# Designing a nanobody against a RelE/ParE family toxin

Target, a bacterial RelE/ParE family toxin from a type II toxin-antitoxin system: MKYKILRTDKAEEQLREIIFYIADDSGDIDIALGYLDKIETAINRLQEFPESGSVPRYSILKKQGYRVVIVERHLVFYKINEADKLVIIYAIVDGRREYRNLI

Starting nanobody: QVQLVESGGGLVQPGGSLRLSCAASGFTVSDYNMAWFRQAPGKEREGVSWLISSVGLTTYVDSVKDRFTISRHNANNTVYLQMNMLKPEDTAIYYCAAEYRYSSLFSQDGVAYWGQGTQVTVSS

Folding the sequences together gives this model.
């Protein structure tokens, strides 16, 4: 059974900002698009394996029902809505920075 | 009734230029990743150029970099491929493609809609 993936406007904007940063920093659009493909692939796997993500490091995020997928240095925070068979992507953030107020 | 209609192909001498058009109906081109593919006689269909709508970036296969430019004109719901410095090895049928926005990138498997193709022949 496949879950439907939904993404918040915040998560989409965060992803775009990450990809533009990589393109600008590397000077190579193909590097940035390769990274985008890694993130998209990891998210799309949640359609079949919604519980494959990890438990968040911080207990407050765990109590709120978040799960996390790690892609290189970035964290993809999501929740599973079992009743409607949805995976909702809430945030995509740099795991090396303070991110609790970005979720 | 989704439709992609390519035009602008033809016969051109090496070093020449052509501009391919892909008029879309039944959907909005900015909602999809738009791409051009080509198929030479006896060869597999290969990707040429992509416009990735989620980030607004373009990319190209190495053999056409700096010679081809993909663009989109939302007002007329059309995608273009400007082809400069054409070579005999660019001879192929060129197909416009629309890929679902969040599908795997650069793969034919993510293509939702194909055009019928337009012939480009580069011959001395």
């Amino acid at each position: 059974m496949k879950y439907k993936i939904l993404r918040t406007d915040k998560a989409e904007e965060q992803l775009r900002e990450i990809i533009f940063y990589i393109a600008d920093d590397s000077g190579d659009i193909d590097i940035a698009l390769g990274y985008l493909d890694k993130i998209e692939t990891a998210i799309n796997r949640l359609q079949e394996f919604p519980e494959s993500g990890s438990v968040p490091r911080y207990s407050i995020l765990k109590k709120q029902g978040y799960r996390v997928v790690i892609v290189e240095r970035h964290l993809v925070f999501y929740k599973i809505n079992e009743a409607d068979k949805l995976v909702i992507i809430y945030a995509i953030v740099d795991g090396r920075r303070e991110y609790r107020n970005l979720i | 009734q989704v439709q992609l209609v390519e035009s602008g192909g033809g016969l051109v001498q090496p070093g020449g230029s052509l501009r391919l058009s892909c008029a879309a109906s039944g959907f909005t081109v900015s909602d999809y990743n738009m791409a051009w593919f080509r198929q030479a006689p006896g060869k597999e269909r290969e990707g040429v150029s992509w416009l990735i709508s989620s980030v607004g970036l373009t990319t190209y296969v190495d053999s056409v970099k700096d010679r081809f430019t993909i663009s989109r004109h939302n007002a007329n719901n059309t995608v273009y491929l400007q082809m400069n410095m054409l070579k005999p090895e660019d001879t192929a049928i060129y197909y416009c493609a629309a890929e679902y926005r969040y599908s795997s990138l650069f793969s034919q498997d993510g293509v939702a809609y194909w055009g019928q193709g337009t012939q480009v022949t580069v011959s001395s």

The site spans helical target residues between E12 and N44, plus the strand from K4 to R7. Numbering runs sequentially along each chain, without an antibody numbering scheme. All structures are models, and the effects on binding are computed from them rather than measured. Each trial mutates the baseline, the best design so far.

## Trial 1

Q: The starting nanobody cannot be placed reliably on the target, so its contacts are unknown. What happens with S54V in CDR2 and F106R in CDR3?

A: The pair is predicted to impair binding, and the starting design remains the baseline. The variant has no reliable pose either, so contacts cannot explain the result.

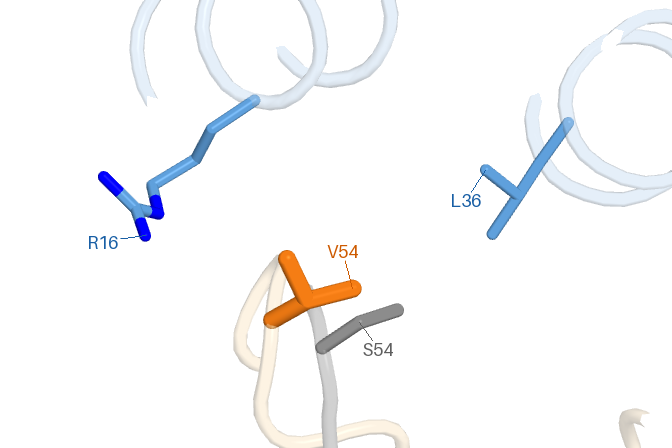
Binder mutation S54V beside target R16 and L36, with the old side chain gray, the new one orange and target residues blue. Throughout, dashed lines are the polar contacts of just the one model drawn; the description keeps to bonds found in a majority of the models.

## Trial 2

Q: Binder L57, in CDR2, likewise has no known contacts. What does L57F do?

A: It gives a predicted gain and is kept. The model now settles on a pose, with F57 against target I19, F20, A23, I29 and L33. The broad aromatic ring probably covers this hydrophobic patch more fully than leucine can.

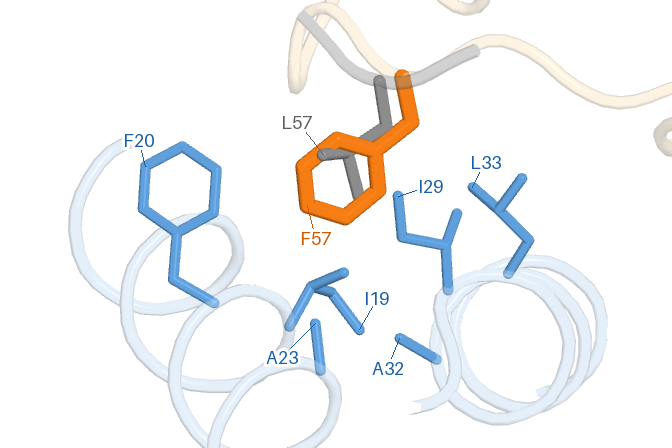
Binder mutation L57F with target I19, F20, A23, I29, A32 and L33.

## Trial 3

Q: In CDR2, I52 rests on target L33 and F57 covers the hydrophobic patch. How do I52P and F57S fare?

A: The predicted loss is large, and both are discarded. The pose becomes uncertain again. Serine offers little nonpolar surface and proline may distort the loop, so either could be responsible.

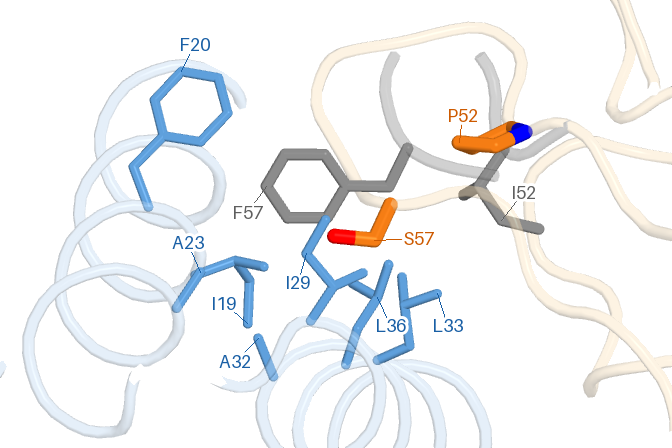
Binder mutations F57S and I52P, laid onto the earlier design's pose, with target I19, F20, A23, I29 and L33.

## Trial 4

Q: Binder S54 makes a backbone hydrogen bond to target R16, and S104 in CDR3 hydrogen-bonds to target T41. What follows from S54L and S104R?

A: Together they are predicted to improve binding, and both join the baseline. L54 keeps the backbone bond and adds packing against target L15, R16 and L36, while R104 only grazes target D37, T41 and N44. Leucine's added packing is a plausible cause, though this trial cannot separate the two mutations.

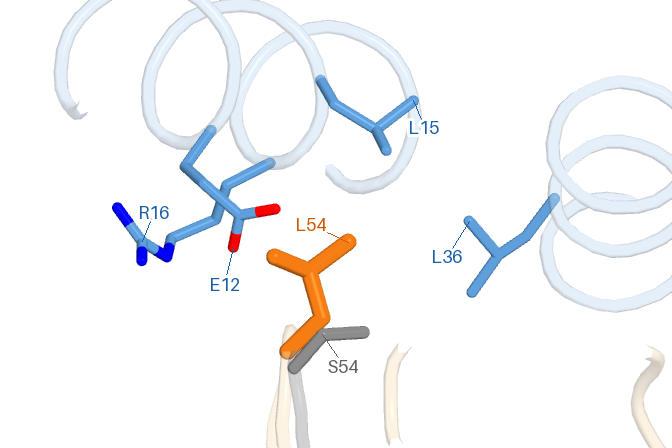
Binder mutation S54L with target E12, L15, R16 and L36.

## Trial 5

Q: Binder F57 now contacts target F20, A23, I29 and L33. Its CDR2 neighbor T59 hydrogen-bonds to target D30 and lies against L33. What is the effect of F57L with T59V?

A: They bring a large predicted loss, so the baseline stands. L57 reaches only target I29, and V59 merely brushes target L33, having no hydroxyl to offer D30. Framework residue K65 also loses its salt bridge to target D30, while binder R101 trades proximity to target R16 for R7 and pairs with E40. Thinner packing and lost polar bonds probably both contribute.

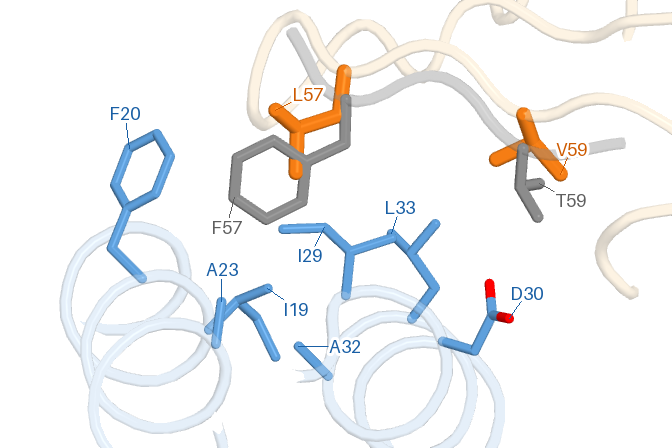
Binder mutations F57L and T59V with target F20, A23, I29, D30 and L33.

## Trial 6

Q: G110 in CDR3 makes no lasting contact with the target. What does G110A do?

A: Predicted binding is essentially unchanged, and glycine stays. A110 makes no lasting contact either. Binder Y102 loses a backbone hydrogen bond to target N44, and binder F106 leaves target L33, suggesting that neither contact is essential.

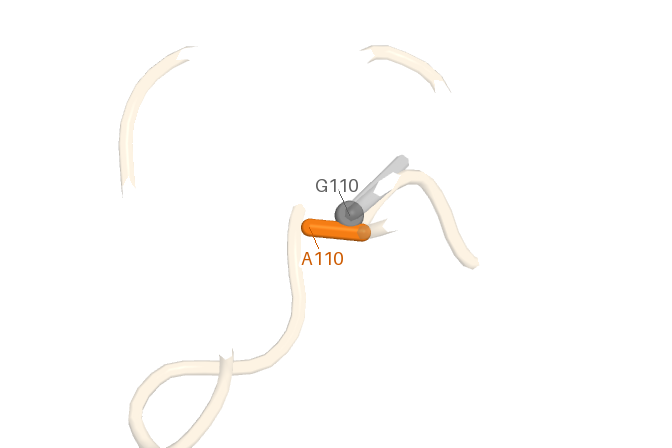
Binder mutation G110A, with no target residue close enough to draw.

## Trial 7

Q: V29 in CDR1 has no stable target contact, while F106 in CDR3 leans on target L33. How do V29I and F106K compare with the baseline?

A: The result is a predicted gain, and both carry forward. Binder I29 stays out of the interface, K106 lightly touches target D30, and binder R101 moves away from the like-charged target R16. Reduced repulsion might help, but the contacts offer no clear explanation.

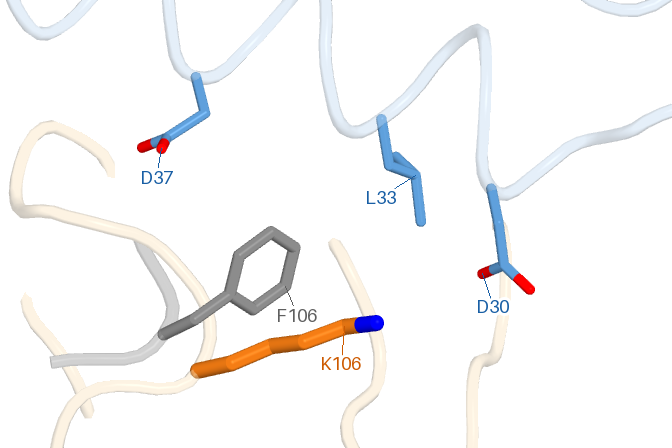
Binder mutation F106K with target D30, L33 and D37.

## Trial 8

Q: Binder L54 sits against target L15, R16 and L36, with a backbone hydrogen bond to R16. What happens with the reversion L54S?

A: It is predicted to impair binding sharply, so leucine stays. Serine retains the backbone bond but none of the packing. This single mutation isolates position 54 and suggests that leucine's value lies in the nonpolar surface it buries.

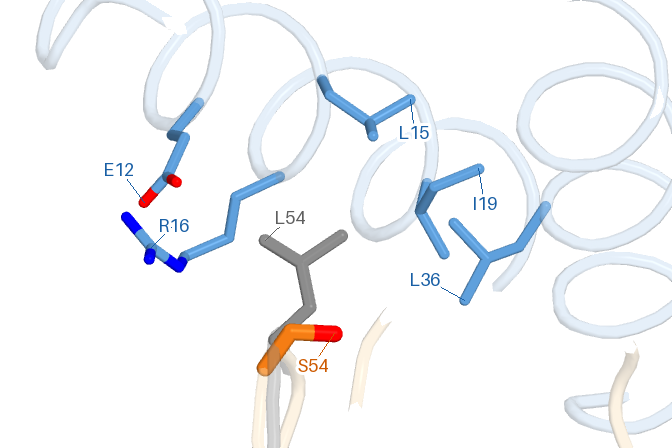
Binder mutation L54S with target E12, L15, R16, I19 and L36.

## Trial 9

Q: In CDR3, L105 contacts target L33, L36 and D37, with a backbone hydrogen bond to D37, while Q108 has no regular target partner. What comes of L105F and Q108L?

A: A predicted loss leaves the baseline in place. F105 keeps the contacts with target L33 and D37 but misses L36, and L108 engages nothing on the target. The missing contact may matter, but so may an indirect effect of Q108L on the loop.

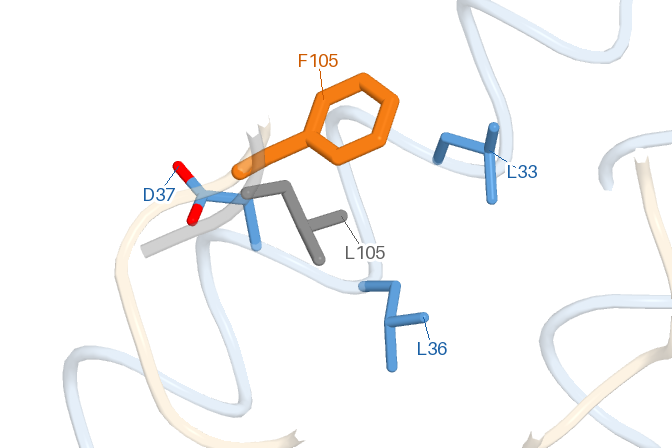
Binder mutation L105F with target L33, L36 and D37.

## Trial 10

Q: Binder F57 spans target F20, A23, I29 and L33, and binder T59 engages target D30 and L33. What about F57I with T59S?

A: The pair is predicted to impair binding greatly and is dropped. I57 holds only target I29. S59 has a hydroxyl, yet just skims target D30 and L33. Isoleucine probably lacks the ring's reach, and threonine's methyl group may help position its hydroxyl.

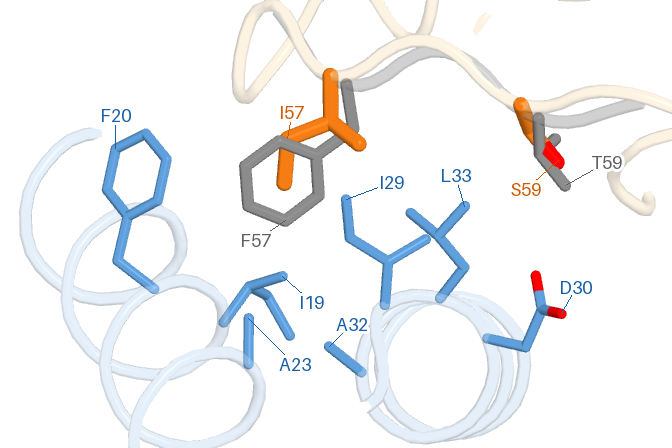
Binder mutations F57I and T59S with target F20, A23, I29, D30 and L33.

## Trial 11

Q: Binder F57 covers the same patch, and the adjacent T58 makes slight contact with target I29. How do F57V and T58F perform?

A: The predicted loss is large, and neither is kept. V57 meets only target I29, and F58 finds no stable contact. Binder V55 loses its packing with target R16, and binder T59 its hold on target D30 and L33. A ring one position along apparently cannot stand in for F57.

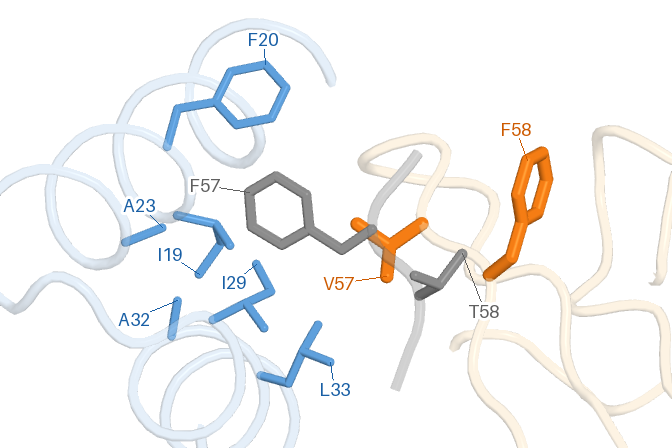
Binder mutations F57V and T58F with target I19, F20, A23, I29 and L33.

## Trial 12

Q: Binder I52 and F57 share target L33, with the ring also reaching target F20, A23 and I29. What do I52F and F57H do?

A: They are predicted to impair binding severely, and the baseline holds. No dependable pose emerges. Histidine may be too polar for the patch, or phenylalanine too bulky at 52, but there are no contacts to confirm either idea.

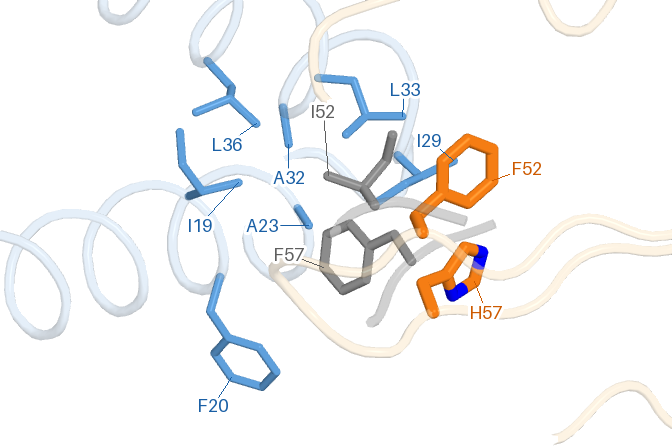
Binder mutations F57H and I52F with target F20, A23, I29, L33 and L36.

## Trial 13

Q: Binder F57 occupies the hydrophobic patch, while S103 in CDR3 just reaches target N44. What results from F57Y and S103D?

A: A large predicted loss rules out the pair. The pose shifts, and Y57 keeps target I29 and L33 but loses F20 and A23. D103 gains a hydrogen bond to target N44, while binder I52, V55 and T59 each lose a contact. Tyrosine's hydroxyl may fit the nonpolar patch poorly, although D103 could also drive the shift.

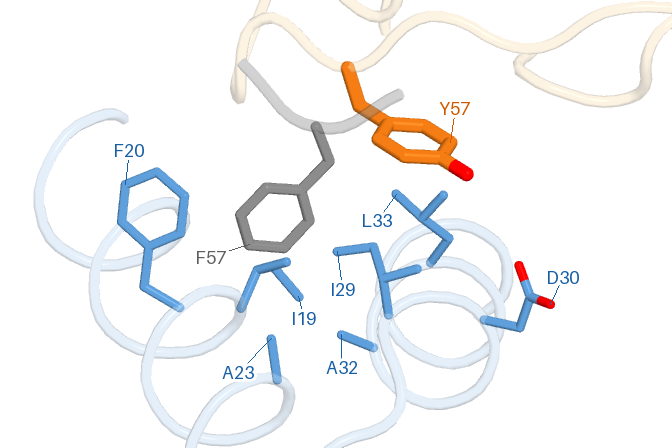
Binder mutation F57Y with target F20, A23, I29, D30 and L33.

## Trial 14

Q: Binder L54 nestles against target L15, R16 and L36. Y102 in CDR3 lies against target R7 and E40 and hydrogen-bonds to E12 and N44. What is expected from L54D and Y102E?

A: The predicted loss is large, and both are set aside. The variant cannot be positioned reliably. Although target arginines lie nearby, two carboxylates probably cannot replace the lost packing, and target E12 and E40 may repel them.

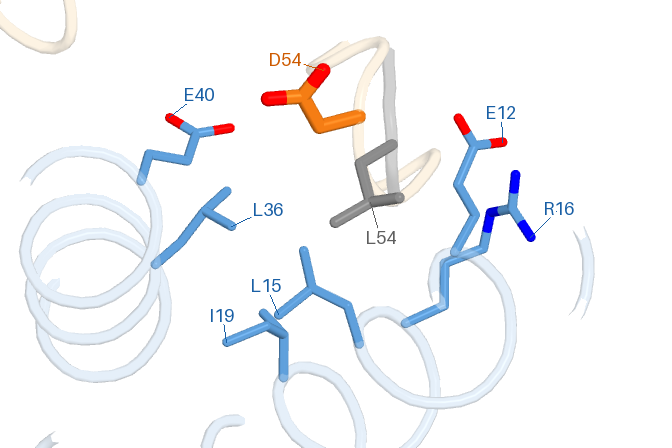
Binder mutation L54D with target E12, L15, R16, I19, L36 and E40.

## Trial 15

Q: In CDR3, E99 has no persistent target contact, and L105 touches target L33, L36 and D37. How does E99I with L105F fare?

A: This pair is predicted to improve binding and enters the baseline. F105 retains all three partners, and its backbone hydrogen bond moves from target D37 to E40. I99 makes no stable contact, but binder Y100 now packs against target K4 and hydrogen-bonds to the backbone of I5. Binder R101 also returns near target R16. Given trial 9, the effect of L105F may depend on context, with E99I perhaps reshaping the loop.

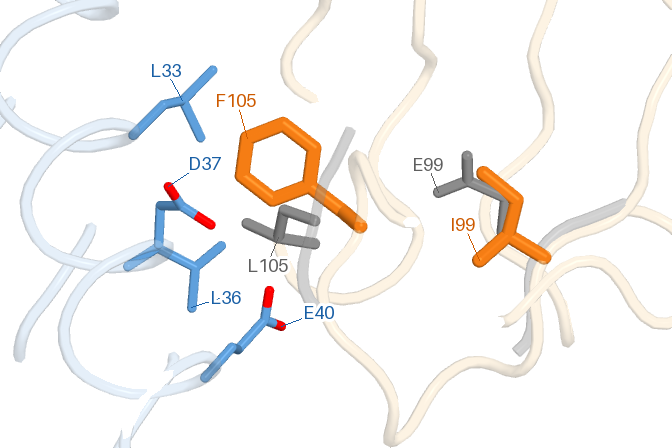
Binder mutations L105F and E99I, with the old binder laid onto the new pose, beside target L33, L36, D37 and E40.

## Trial 16

Q: Binder Y100 engages target K4 and I5. Binder R101 makes a backbone hydrogen bond to target R7 and a salt bridge with E12, while sitting near the positive R16. What happens with Y100Q and R101I?

A: There is a predicted loss, and neither is adopted. Q100 lets go of the target strand, I101 keeps only the backbone bond, and binder Y102 stops packing against target E12. These lost contacts seem to outweigh any relief from charge repulsion.

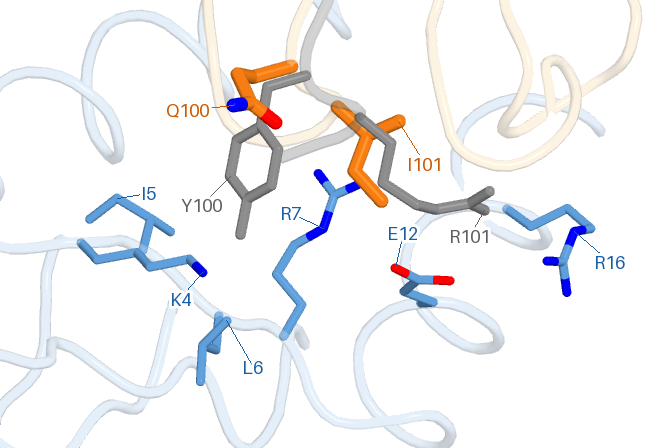
Binder mutations R101I and Y100Q with target K4, I5, L6, R7, E12 and R16.

## What this target wants from a binder

The best design comes from trial 15 and carries V29I, S54L, L57F, E99I, S104R, L105F and F106K. Its interface is confidently modelled, and its predicted gain over the start is large.

Final nanobody: QVQLVESGGGLVQPGGSLRLSCAASGFTISDYNMAWFRQAPGKEREGVSWLISLVGFTTYVDSVKDRFTISRHNANNTVYLQMNMLKPEDTAIYYCAAIYRYSRFKSQDGVAYWGQGTQVTVSS

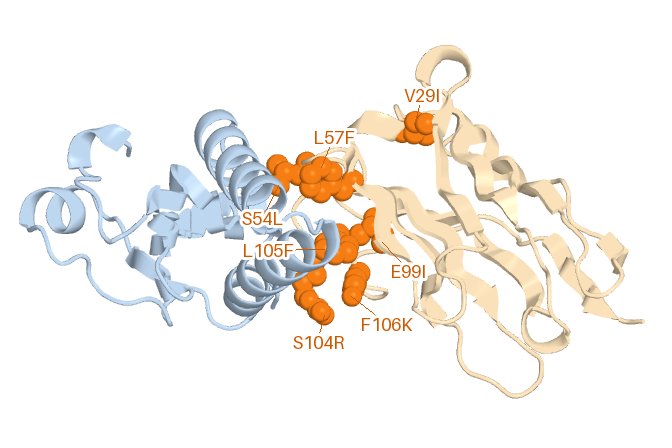
The final complex, with the target pale blue, the binder pale orange and side chains that differ from the start as orange spheres.

The predictions favor a hydrophobic CDR2 against the target's helices. Single mutations support phenylalanine at binder position 57, covering target F20, A23, I29 and L33, and leucine at 54, against target E12, L15, R16 and L36. Binder I52 and V55 extend this nonpolar surface, while T59 and K65 supply a hydroxyl and a positive charge for target D30.

In CDR3, where the evidence comes from paired mutations, the favored design places Y100 and Y102 along the target strand and F105 on target L33, L36 and D37. Binder arginines at 101 and 104 form salt bridges with target E12 and D37, respectively.

The predictions argue against serine at binder position 54 and against acidic residues at 54 and 102 together. They also disfavor giving up Y100 and R101 as a pair, or replacing F57: every variant that does the latter shows a large predicted loss, even with another aromatic ring, though each also carries a second mutation.